# Editing an antibody against a DUF5655 protein

The target is a DUF5655 domain-containing protein from Eubacteriales, possibly a single domain of it: MMDTNGEIEQYLDKYSDEIREMFMEIRKTVVEAGLDRVEERMWAKLPSYYVNERFVRVIPFKDHINIEASTLVKFANDLTQYKITPKGMLQIYTSQQIPKEILALVFKETFFG

The starting binder is an antibody Fv: VH: EVQLQESGPSLVKPSQTLSLTCSVTGDSITNNMWSWIRKFPGNKLEYMGYIAYNGDTYYHPSLKSRISITRDTSKNQHYLQLSSVTTEDTATYYCANIDDDYWGEGTLVTVSA VL: DIVLTQSPATLSVTPGDSVSLSCRASQSVGTYLHWYQQKSHESPRLLIKYAKFLQSGIPSRFSGSGSGTDFTLSINSVETEDFGMYFCQQGSDASGTFGGGTKLEIK

Structure prediction before any mutation:
Amino acid sequence: MMDTNGEIEQYLDKYSDEIREMFMEIRKTVVEAGLDRVEERMWAKLPSYYVNERFVRVIPFKDHINIEASTLVKFANDLTQYKITPKGMLQIYTSQQIPKEILALVFKETFFG
Amino acid sequence: EVQLQESGPSLVKPSQTLSLTCSVTGDSITNNMWSWIRKFPGNKLEYMGYIAYNGDTYYHPSLKSRISITRDTSKNQHYLQLSSVTTEDTATYYCANIDDDYWGEGTLVTVSA
Amino acid sequence: DIVLTQSPATLSVTPGDSVSLSCRASQSVGTYLHWYQQKSHESPRLLIKYAKFLQSGIPSRFSGSGSGTDFTLSINSVETEDFGMYFCQQGSDASGTFGGGTKLEIK
């Protein structure tokens, strides 16, 4: 198990257990899609995940998580249950299931495509 | 429909603090990140910073010592304060939700003796 | 500090011309480069996100290309409503830097 030094856990202290669990599940999906090449940064206080110059962001809110990945728009037809903002942020609410299989494809495409 | 409206004084004297309000209707300010952008007389745009759901802020490094972005969730407003202004701070100020591409109409603030 | 340099500063064209606007970054921004249009007395409007993806409702005569440090916004057959300012903006880091803009004006 990788030692994260607690920075991300401290960041998540301001959020509900439900959001924390969703965040950690999405984070795991990001790290796995990056094939051990992922660098996690709390860049500008937003959780960000880099493979070289390519990145995704996972931004928690009170009752949802926004995911920024530049290639999300390519998968919009597989994500019709979710709101994707004009800029291409995917919104996942606590009442929704996390679409892990599609997200893995999005993250891989963003990092390596 | 989401609408943003900037308000505040149009004239501020050098060395004073510029204070602007962004009023948001049609959505809760806790659902998004809210940004301030300004346009200088020469048509240059500057991203000043944002405030996130949990109250965390990001400020452009060039403004970090002078800028404050805050909010009042009960009034559905967020605020910009820029201290120690000079004539170089004369600009049109916009509040925005960049992710959803919602912008206020902008408000011109002139800094003059 | 990521600097975006837009060229040319002003581009004078006749409606019907096709044009290309350049944005160069001082360091790589990957594909995290967006294009905005701002007409006189209006707020900015998103045209293209992540270098090449056209925003919904924007005419297909607009297109974008590039990655890394060199980016291009192309307008095929300029129309009269297209005159105004065009800005690139990087989303690679939180500073959210804008370019200096290109003014597209009628010849």
């Amino acid at each position: 198990m990788m030692d994260t030094n607690g920075e991300i856990e401290q960041y998540l202290d301001k959020y509900s257990d439900e959001i924390r669990e969703m965040f950690m599940e999405i984070r795991k999906t990001v790290v796995e899609a990056g094939l051990d090449r992922v660098e996690e940064r709390m860049w500008a206080k937003l959780p960000s995940y880099y493979v070289n110059e390519r990145f995704v962001r996972v931004i928690p809110f009170k009752d949802h998580i926004n995911i920024e990945a530049s290639t999300l728009v390519k998968f919009a037809n597989d994500l019709t249950q979710y709101k994707i903002t004009p800029k291409g942020m995917l919104q996942i609410y606590t009442s929704q299931q996390i679409p892990k299989e599609i997200l893995a494809l999005v993250f891989k495409e963003t990092f390596f495509g | 429909e989401v609408q943003l409206q900037e308000s505040g004084p149009s004239l501020v004297k050098p060395s004073q603090t510029l204070s602007l309000t962004c009023s948001v209707t049609g959505d809760s300010i806790t659902n998004n990140m809210w940004s301030w952008i300004r346009k200088f007389p020469g048509n240059k745009l500057e991203y000043m910073g944002y405030i996130a759901y949990n109250g965390d802020t990001y400020y452009h490094p060039s403004l970090k010592s002078r800028i404050s972005i805050t909010r009042d969730t009960s009034k559905n407003q967020h605020y910009l304060q820029l201290s120690s202004v000079t004539t170089e701070d004369t600009a049109t100020y916009y509040c925005a939700n960049i992710d959803d591409d919602y912008w206020g109409e902008g408000t011109l603030v002139t800094v003059s003796a | 500090d990521i600097v975006l340099t837009q060229s040319p500063a002003t581009l004078s064209v006749t409606p019907g011309d096709s044009v290309s606007l350049s944005c160069r970054a001082s360091q790589s921004v990957g594909t995290y480069l967006h294009w905005y249009q701002q007409k006189s007395h209006e707020s900015p409007r998103l045209l293209i996100k992540y270098a090449k993806f056209l925003q919904s409702g924007i005419p297909s005569r607009f297109s974008g290309s590039g990655s890394g440090t060199d980016f291009t916004l192309s307008i095929n057959s300029v129309e009269t409503e297209d005159f105004g300012m065009y800005f690139c903006q990087q989303g690679s880091d939180a500073s959210g830097t804008f370019g200096g803009g290109t003014k597209l004006e009628i010849k």

The heavy chain faces target Lys14, Tyr15, Ala44 to Leu46 and Phe61, while its CDR-H3 meets the Thr85 to Met89 stretch. The light chain covers target Trp43, Glu53 to Phe55 and Glu68 to Lys74.

Binder residues are marked heavy or light and numbered sequentially along each chain; unmarked residues are the target's. Every structure and outcome here is computed, and none is measured. Each round edits the best design so far, called the working design.

## Round 1: heavy T57Q, light Y50D

Heavy T57Q with light Y50D is predicted to make a far poorer binder. No reliable pose emerges. Heavy Thr57 only grazes Lys45, but light Tyr50 hydrogen-bonds to Glu68, where an aspartate would plausibly be repelled.

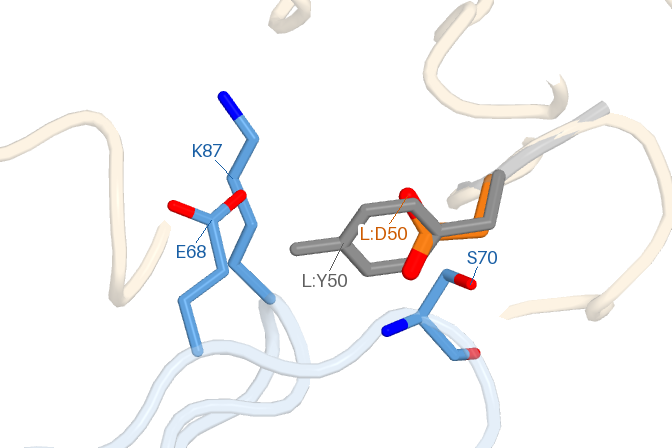
Light Y50D overlaid on the earlier pose near Glu68, Ser70 and Lys87, with the old side chain gray, the new orange and the target blue. Throughout, dashed lines are the polar contacts of just the one model drawn; a bond that most other predictions lack is treated as absent in the text.

## Round 2: heavy Y50F, light Y32R

Heavy Y50F and light Y32R are expected to weaken the complex greatly. Its geometry becomes uncertain. The tyrosines hydrogen-bond to the backbones of Ala44 and Phe55, respectively. Phenylalanine lacks the hydroxyl, and arginine brings positive charge toward Arg54; either could matter.

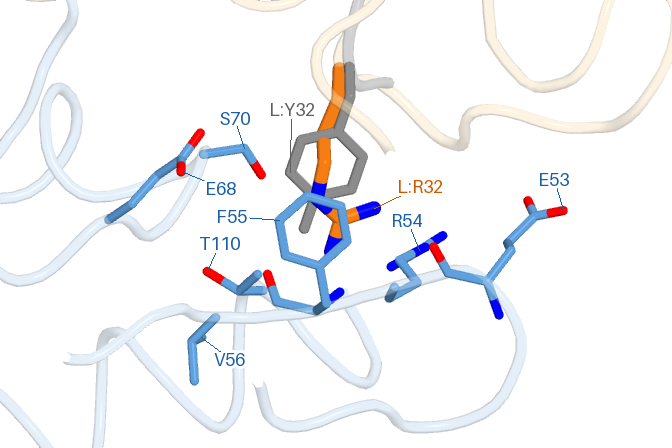
Light Y32R overlaid on the earlier pose near Arg54 and Phe55.

## Round 3: light Y32H, light S92W

In the model, light Y32H with S92W probably lowers affinity. Light His32 still touches Phe55 but loses the backbone bond and Arg54. Light Trp92 reaches target Tyr50, Glu53, Phe55 and Arg57, well beyond the serine's faint contacts, apparently without compensating.

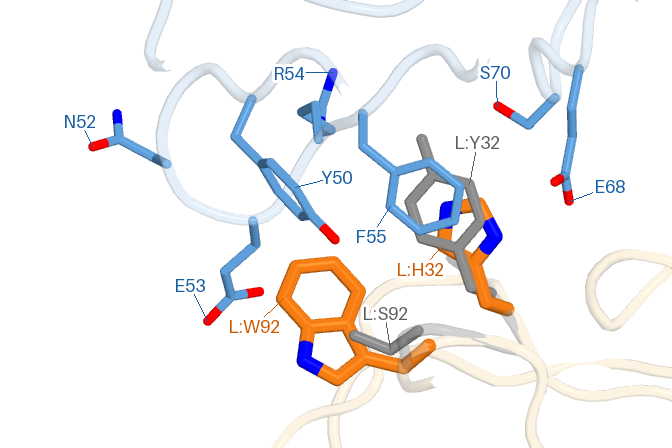
Light S92W and Y32H near target Tyr50, Arg54 and Phe55.

## Round 4: heavy D100E, light Y32S

Heavy D100E with light Y32S leaves predicted binding about the same. The longer heavy Glu100 trades contact with Pro86 for a salt bridge to Lys83, while light Ser32 keeps only packing against Phe55. Gain and loss may cancel, and the working design stays.

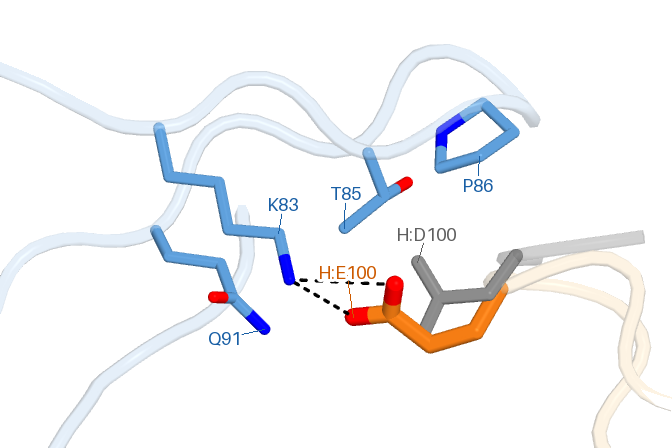
Heavy D100E near Lys83, Thr85 and Pro86.

## Round 5: heavy Y50H, heavy D56N

Heavy Y50H and D56N are expected to leave a much weaker complex. The model cannot place the antibody reliably. Neutral asparagine cannot preserve heavy Asp56's salt bridge with Lys14, and the shorter histidine may not reach the Ala44 backbone.

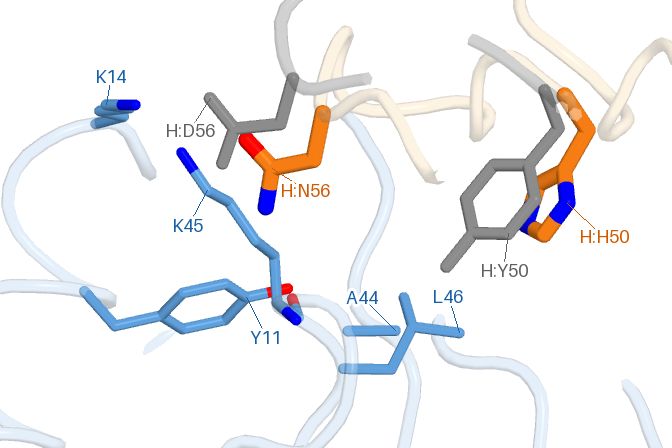
Heavy D56N and Y50H overlaid on the earlier pose near Lys14, Ala44 and Leu46.

## Round 6: light Y32I, light G91S

Light Y32I with G91S probably reduces computed affinity. Light Ser91 adds a backbone hydrogen bond to Arg57, where glycine only brushed Phe55. Light Ile32 rests against Phe55 but gives up Arg54 and the tyrosine's hydrogen bond, perhaps the larger effect.

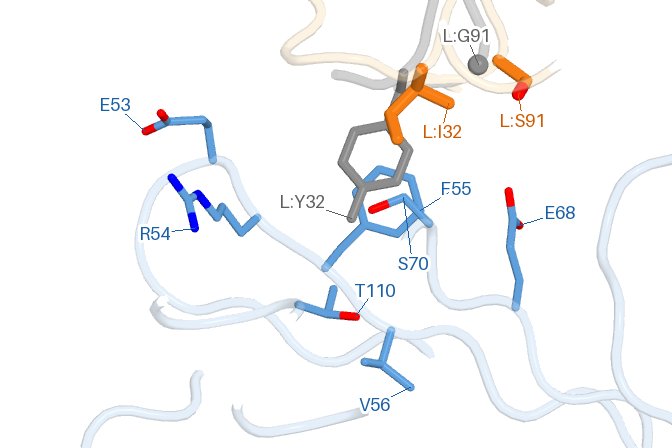
Light Y32I and G91S near Arg54 and Phe55.

## Round 7: heavy N54Y, heavy D56Q, heavy D99L

Heavy N54Y, D56Q and D99L are predicted to give a far poorer binder. With no dependable pose, the cause is unclear. The edits disturb heavy Asn54's bond to Tyr15, the Lys14 salt bridge, and heavy Asp99's seat against Thr85, Lys87 and Met89.

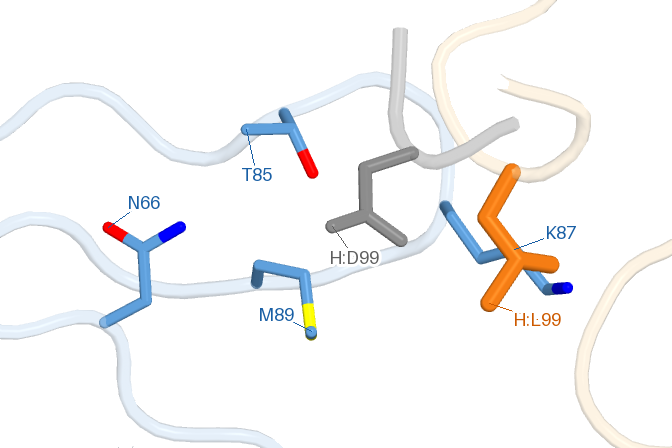
Heavy D99L overlaid on the earlier pose near Thr85, Lys87 and Met89.

## Round 8: heavy N54V, light F53Y

Heavy N54V with light F53Y is expected to strengthen the complex. Heavy Val54 drops the hydrogen bond to Tyr15 but still packs against it and Lys14, suggesting that nonpolar contact suffices. Light Tyr53 keeps Val73 and leaves Lys74, and light Lys52 no longer sits near that like charge. Both edits enter the working design.

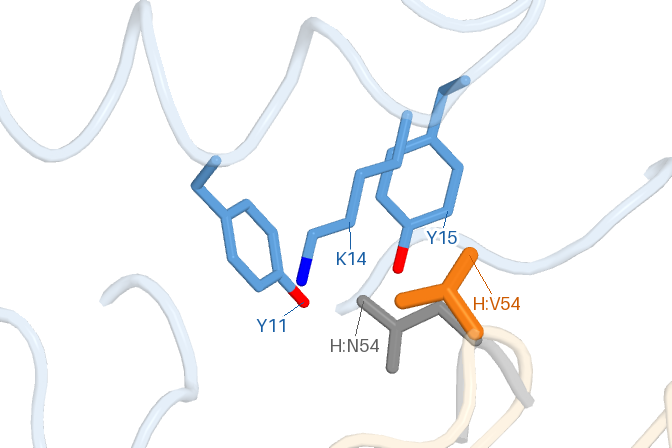
Heavy N54V near Tyr11, Lys14 and Tyr15.

## Round 9: heavy D100E, light Y32W

According to the model, heavy D100E with light Y32W probably lowers affinity. Heavy Asp100 already pairs with Lys83 in this working design, so glutamate adds only Thr85 contact. Light Trp32 spreads across Arg54, Phe55 and Ser70, but the lost bond to the Phe55 backbone may count for more.

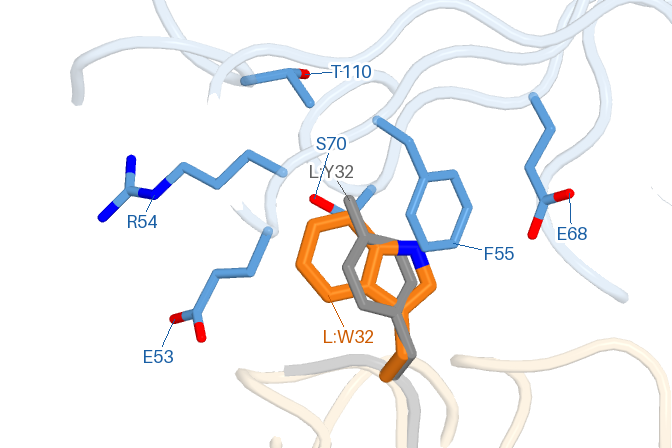
Light Y32W near Arg54, Phe55 and Ser70.

## Round 10: heavy D100E, light T31I, light A94P

Heavy D100E with light T31I and A94P is predicted to make a better binder. Heavy Glu100 again holds Lys83 and touches Thr85. Light Ile31 packs against Arg54, where threonine had no lasting contact. Light Pro94 adds Ala44 to its Trp43 contact and may stiffen CDR-L3, where light Ser92 gains a backbone bond to Trp43. All three carry forward, sharing the credit.

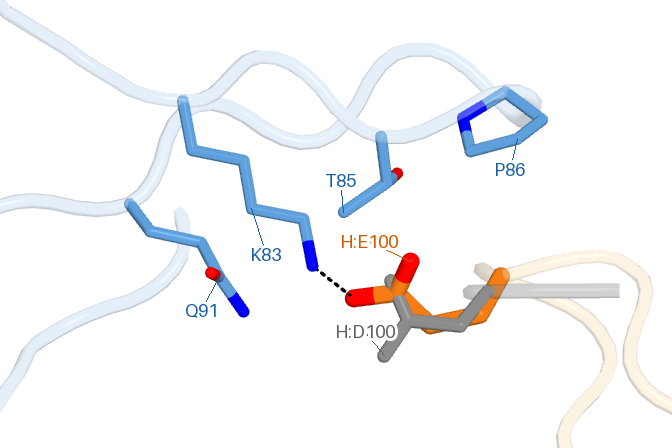
Heavy D100E beside Lys83, Thr85 and Gln91.

## Round 11: heavy E100R, light G30R, light Y50R

Heavy E100R with light G30R and Y50R is expected to weaken the complex severely. No trustworthy pose remains. Arginine at heavy 100 would face Lys83 with a like charge. Light Tyr50's ring on Glu68 and Ser70 also disappears, and light Gly30, near Glu53, becomes bulky.

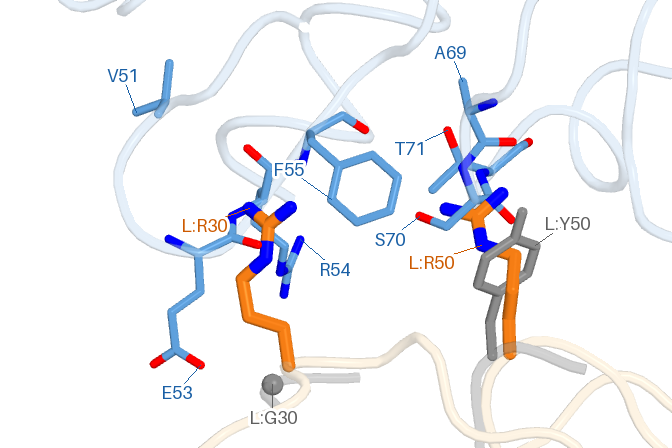
Light Y50R and G30R overlaid on the earlier pose near Glu53, Arg54 and Ser70.

## Round 12: heavy D56R, light G91I

Heavy D56R with light G91I probably cuts modelled affinity sharply. The docking is unresolved. Reversing heavy Asp56's charge would turn attraction to Lys14 into repulsion, and isoleucine may crowd the space by Trp43 and Phe55.

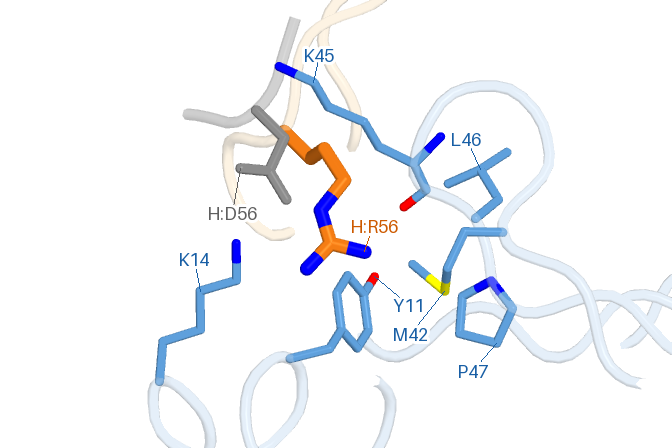
Heavy D56R overlaid on the earlier pose near Lys14 and Lys45.

## Round 13: heavy D99L, heavy E100R

Heavy D99L and E100R are predicted to leave a far poorer binder. The model finds no convincing arrangement. CDR-H3 loses acids beside Lys83 and Lys87, including the Lys83 salt bridge, so a charge mismatch is plausible.

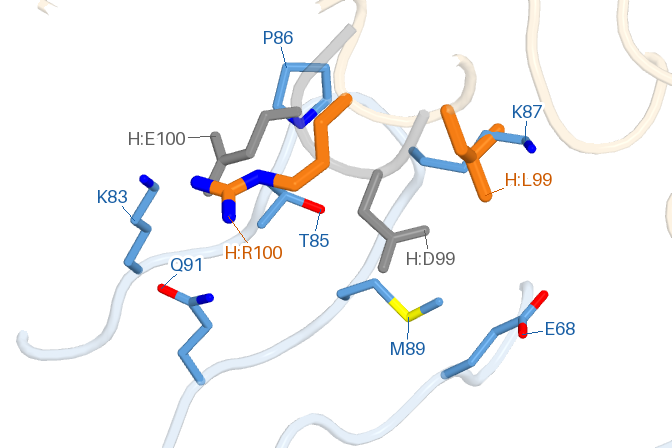
Heavy E100R and D99L overlaid on the earlier pose near Lys83, Lys87 and Met89.

## Round 14: heavy D99L, light Y53F

Heavy D99L with light Y53F is expected to weaken binding greatly. The pose is again uncertain. Light Phe53 sat against Val73 and Lys74 in the starting design, so suspicion falls on heavy Leu99. It may unsettle the loop's backbone bonds to Thr85 and Lys87.

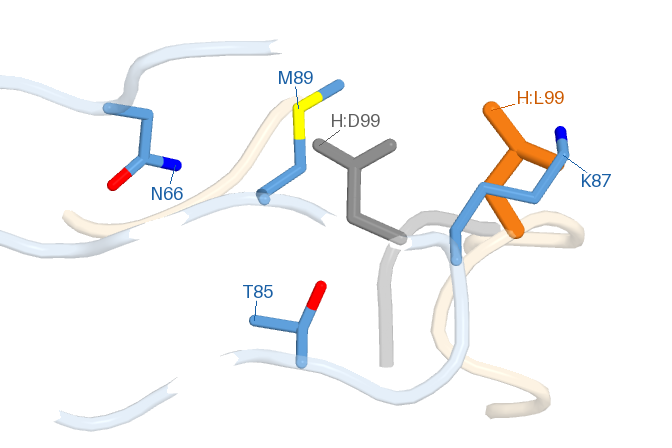
Heavy D99L overlaid on the earlier pose near Asn66, Thr85 and Lys87.

## Round 15: light Y32K, light Y53E

Light Y32K with Y53E probably brings a steep fall in predicted affinity. No pose is credible. Both rings give way to charges: lysine beside positive Arg54, and glutamate beside nonpolar Val73. Either could be unwelcome.

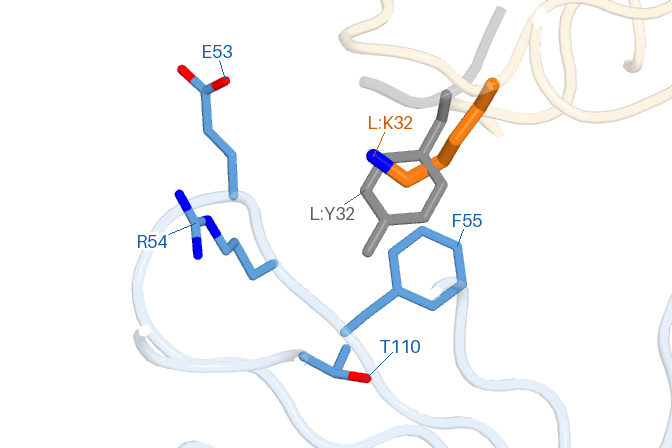
Light Y32K near Glu53, Arg54 and Phe55.

## Round 16: heavy N32G, heavy I98Y

Heavy N32G with I98Y is predicted to yield a better binder. Heavy Gly32, like the asparagine, only skims Phe61. Heavy Tyr98 packs against Met89, whereas isoleucine touched Lys87, and aromatic rings often suit methionine. CDR-H3 seems to resettle: heavy Asp99 lets go of Lys87 and Met89 and bonds to Asn66, while heavy Asn97 and Glu100 gain backbone bonds to Lys87. Both edits join the working design.

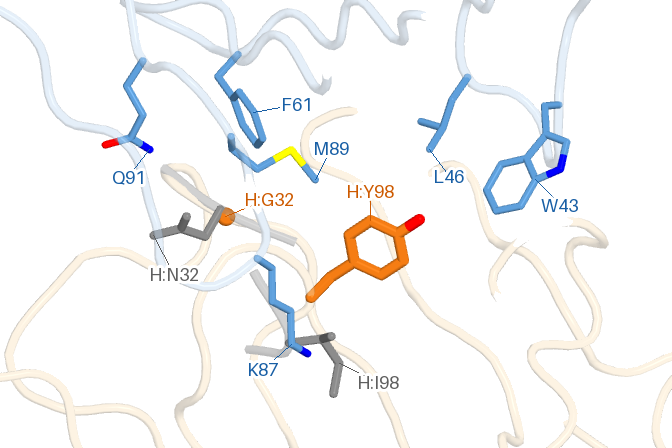
Heavy I98Y and N32G near Phe61, Lys87 and Met89.

## Round 17: heavy Y53M, heavy Y58K, light Y32M

Heavy Y53M and Y58K with light Y32M are expected to weaken the complex drastically. The antibody has no clear placement. Flexible chains replace the rings at Tyr15, Phe61 and Lys62 (heavy Tyr53), Ala44 (heavy Tyr58) and Phe55 (light Tyr32), possibly costing shape fit.

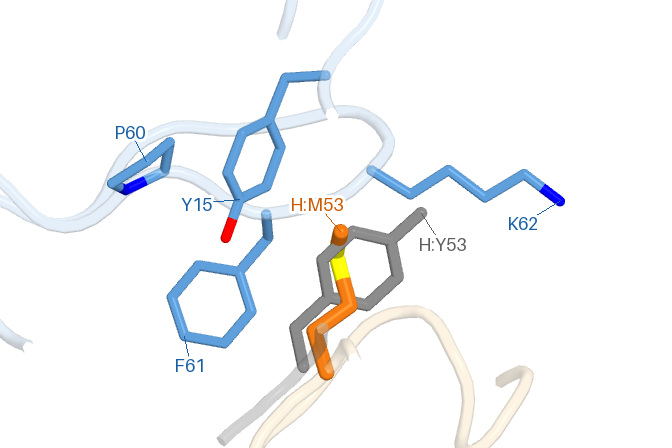
Heavy Y53M near Tyr15, Phe61 and Lys62.

## Round 18: light Y50W, light P94T

In the model, light Y50W with P94T probably lowers affinity a great deal. Light Thr94 keeps proline's contacts with Trp43 and Ala44. Light Trp50 adds Ala69 and Gly88 but loses the Glu68 hydrogen bond. Heavy Tyr98 also leaves Met89, and light Gln55 loses its bond to Pro86, suggesting that the larger ring disturbs the fit nearby.

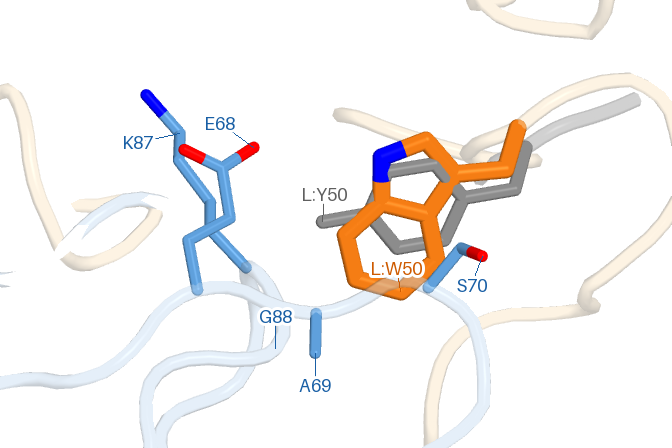
Light Y50W near Glu68, Ala69, Ser70 and Gly88.

## The resulting design

The best design comes from round 16: VH: EVQLQESGPSLVKPSQTLSLTCSVTGDSITNGMWSWIRKFPGNKLEYMGYIAYVGDTYYHPSLKSRISITRDTSKNQHYLQLSSVTTEDTATYYCANYDEDYWGEGTLVTVSA VL: DIVLTQSPATLSVTPGDSVSLSCRASQSVGIYLHWYQQKSHESPRLLIKYAKYLQSGIPSRFSGSGSGTDFTLSINSVETEDFGMYFCQQGSDPSGTFGGGTKLEIK

It carries heavy N32G, N54V, I98Y and D100E, and light T31I, F53Y and A94P. It is predicted to bind far better than the start, with a confidently modelled interface.

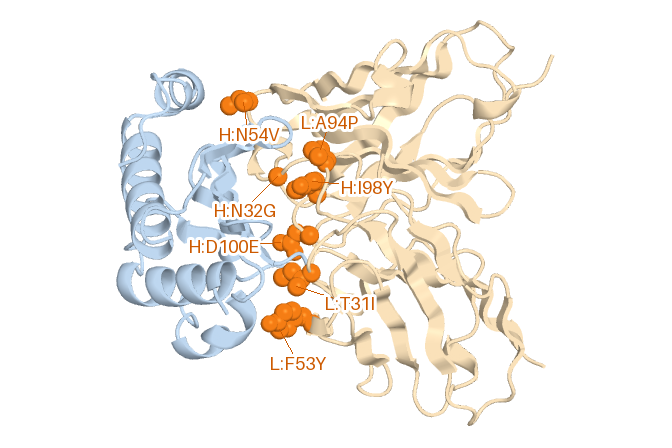
The whole final complex, with the target pale blue, the binder pale orange and side chains that differ from the start as orange spheres.

## What this target wants

Every round changed several residues, so these preferences are inferences. The predictions favor acids facing the target's lysines: heavy Asp56 at Lys14 and heavy Glu100 at Lys83, with heavy Asp99 kept beside Asn66 and Thr85.

They also favor tyrosines that both pack and hydrogen-bond: heavy Tyr50 at Ala44, light Tyr50 at Glu68 and light Tyr32 at Phe55, although serine at light 32 broke even alongside heavy D100E. Rings suit heavy 53 at Tyr15 and Phe61, heavy 98 at Met89 and light 53 at Val73. Compact nonpolar residues suit heavy 54 at Tyr15, light 31 at Arg54 and light 94 at Trp43.

The predictions argue against neutralizing or reversing those acids, putting leucine at heavy 99, or trading interface tyrosines for charged residues. Bulk alone is no remedy: each tryptophan tried touched more of the target, yet each came with weaker predicted binding.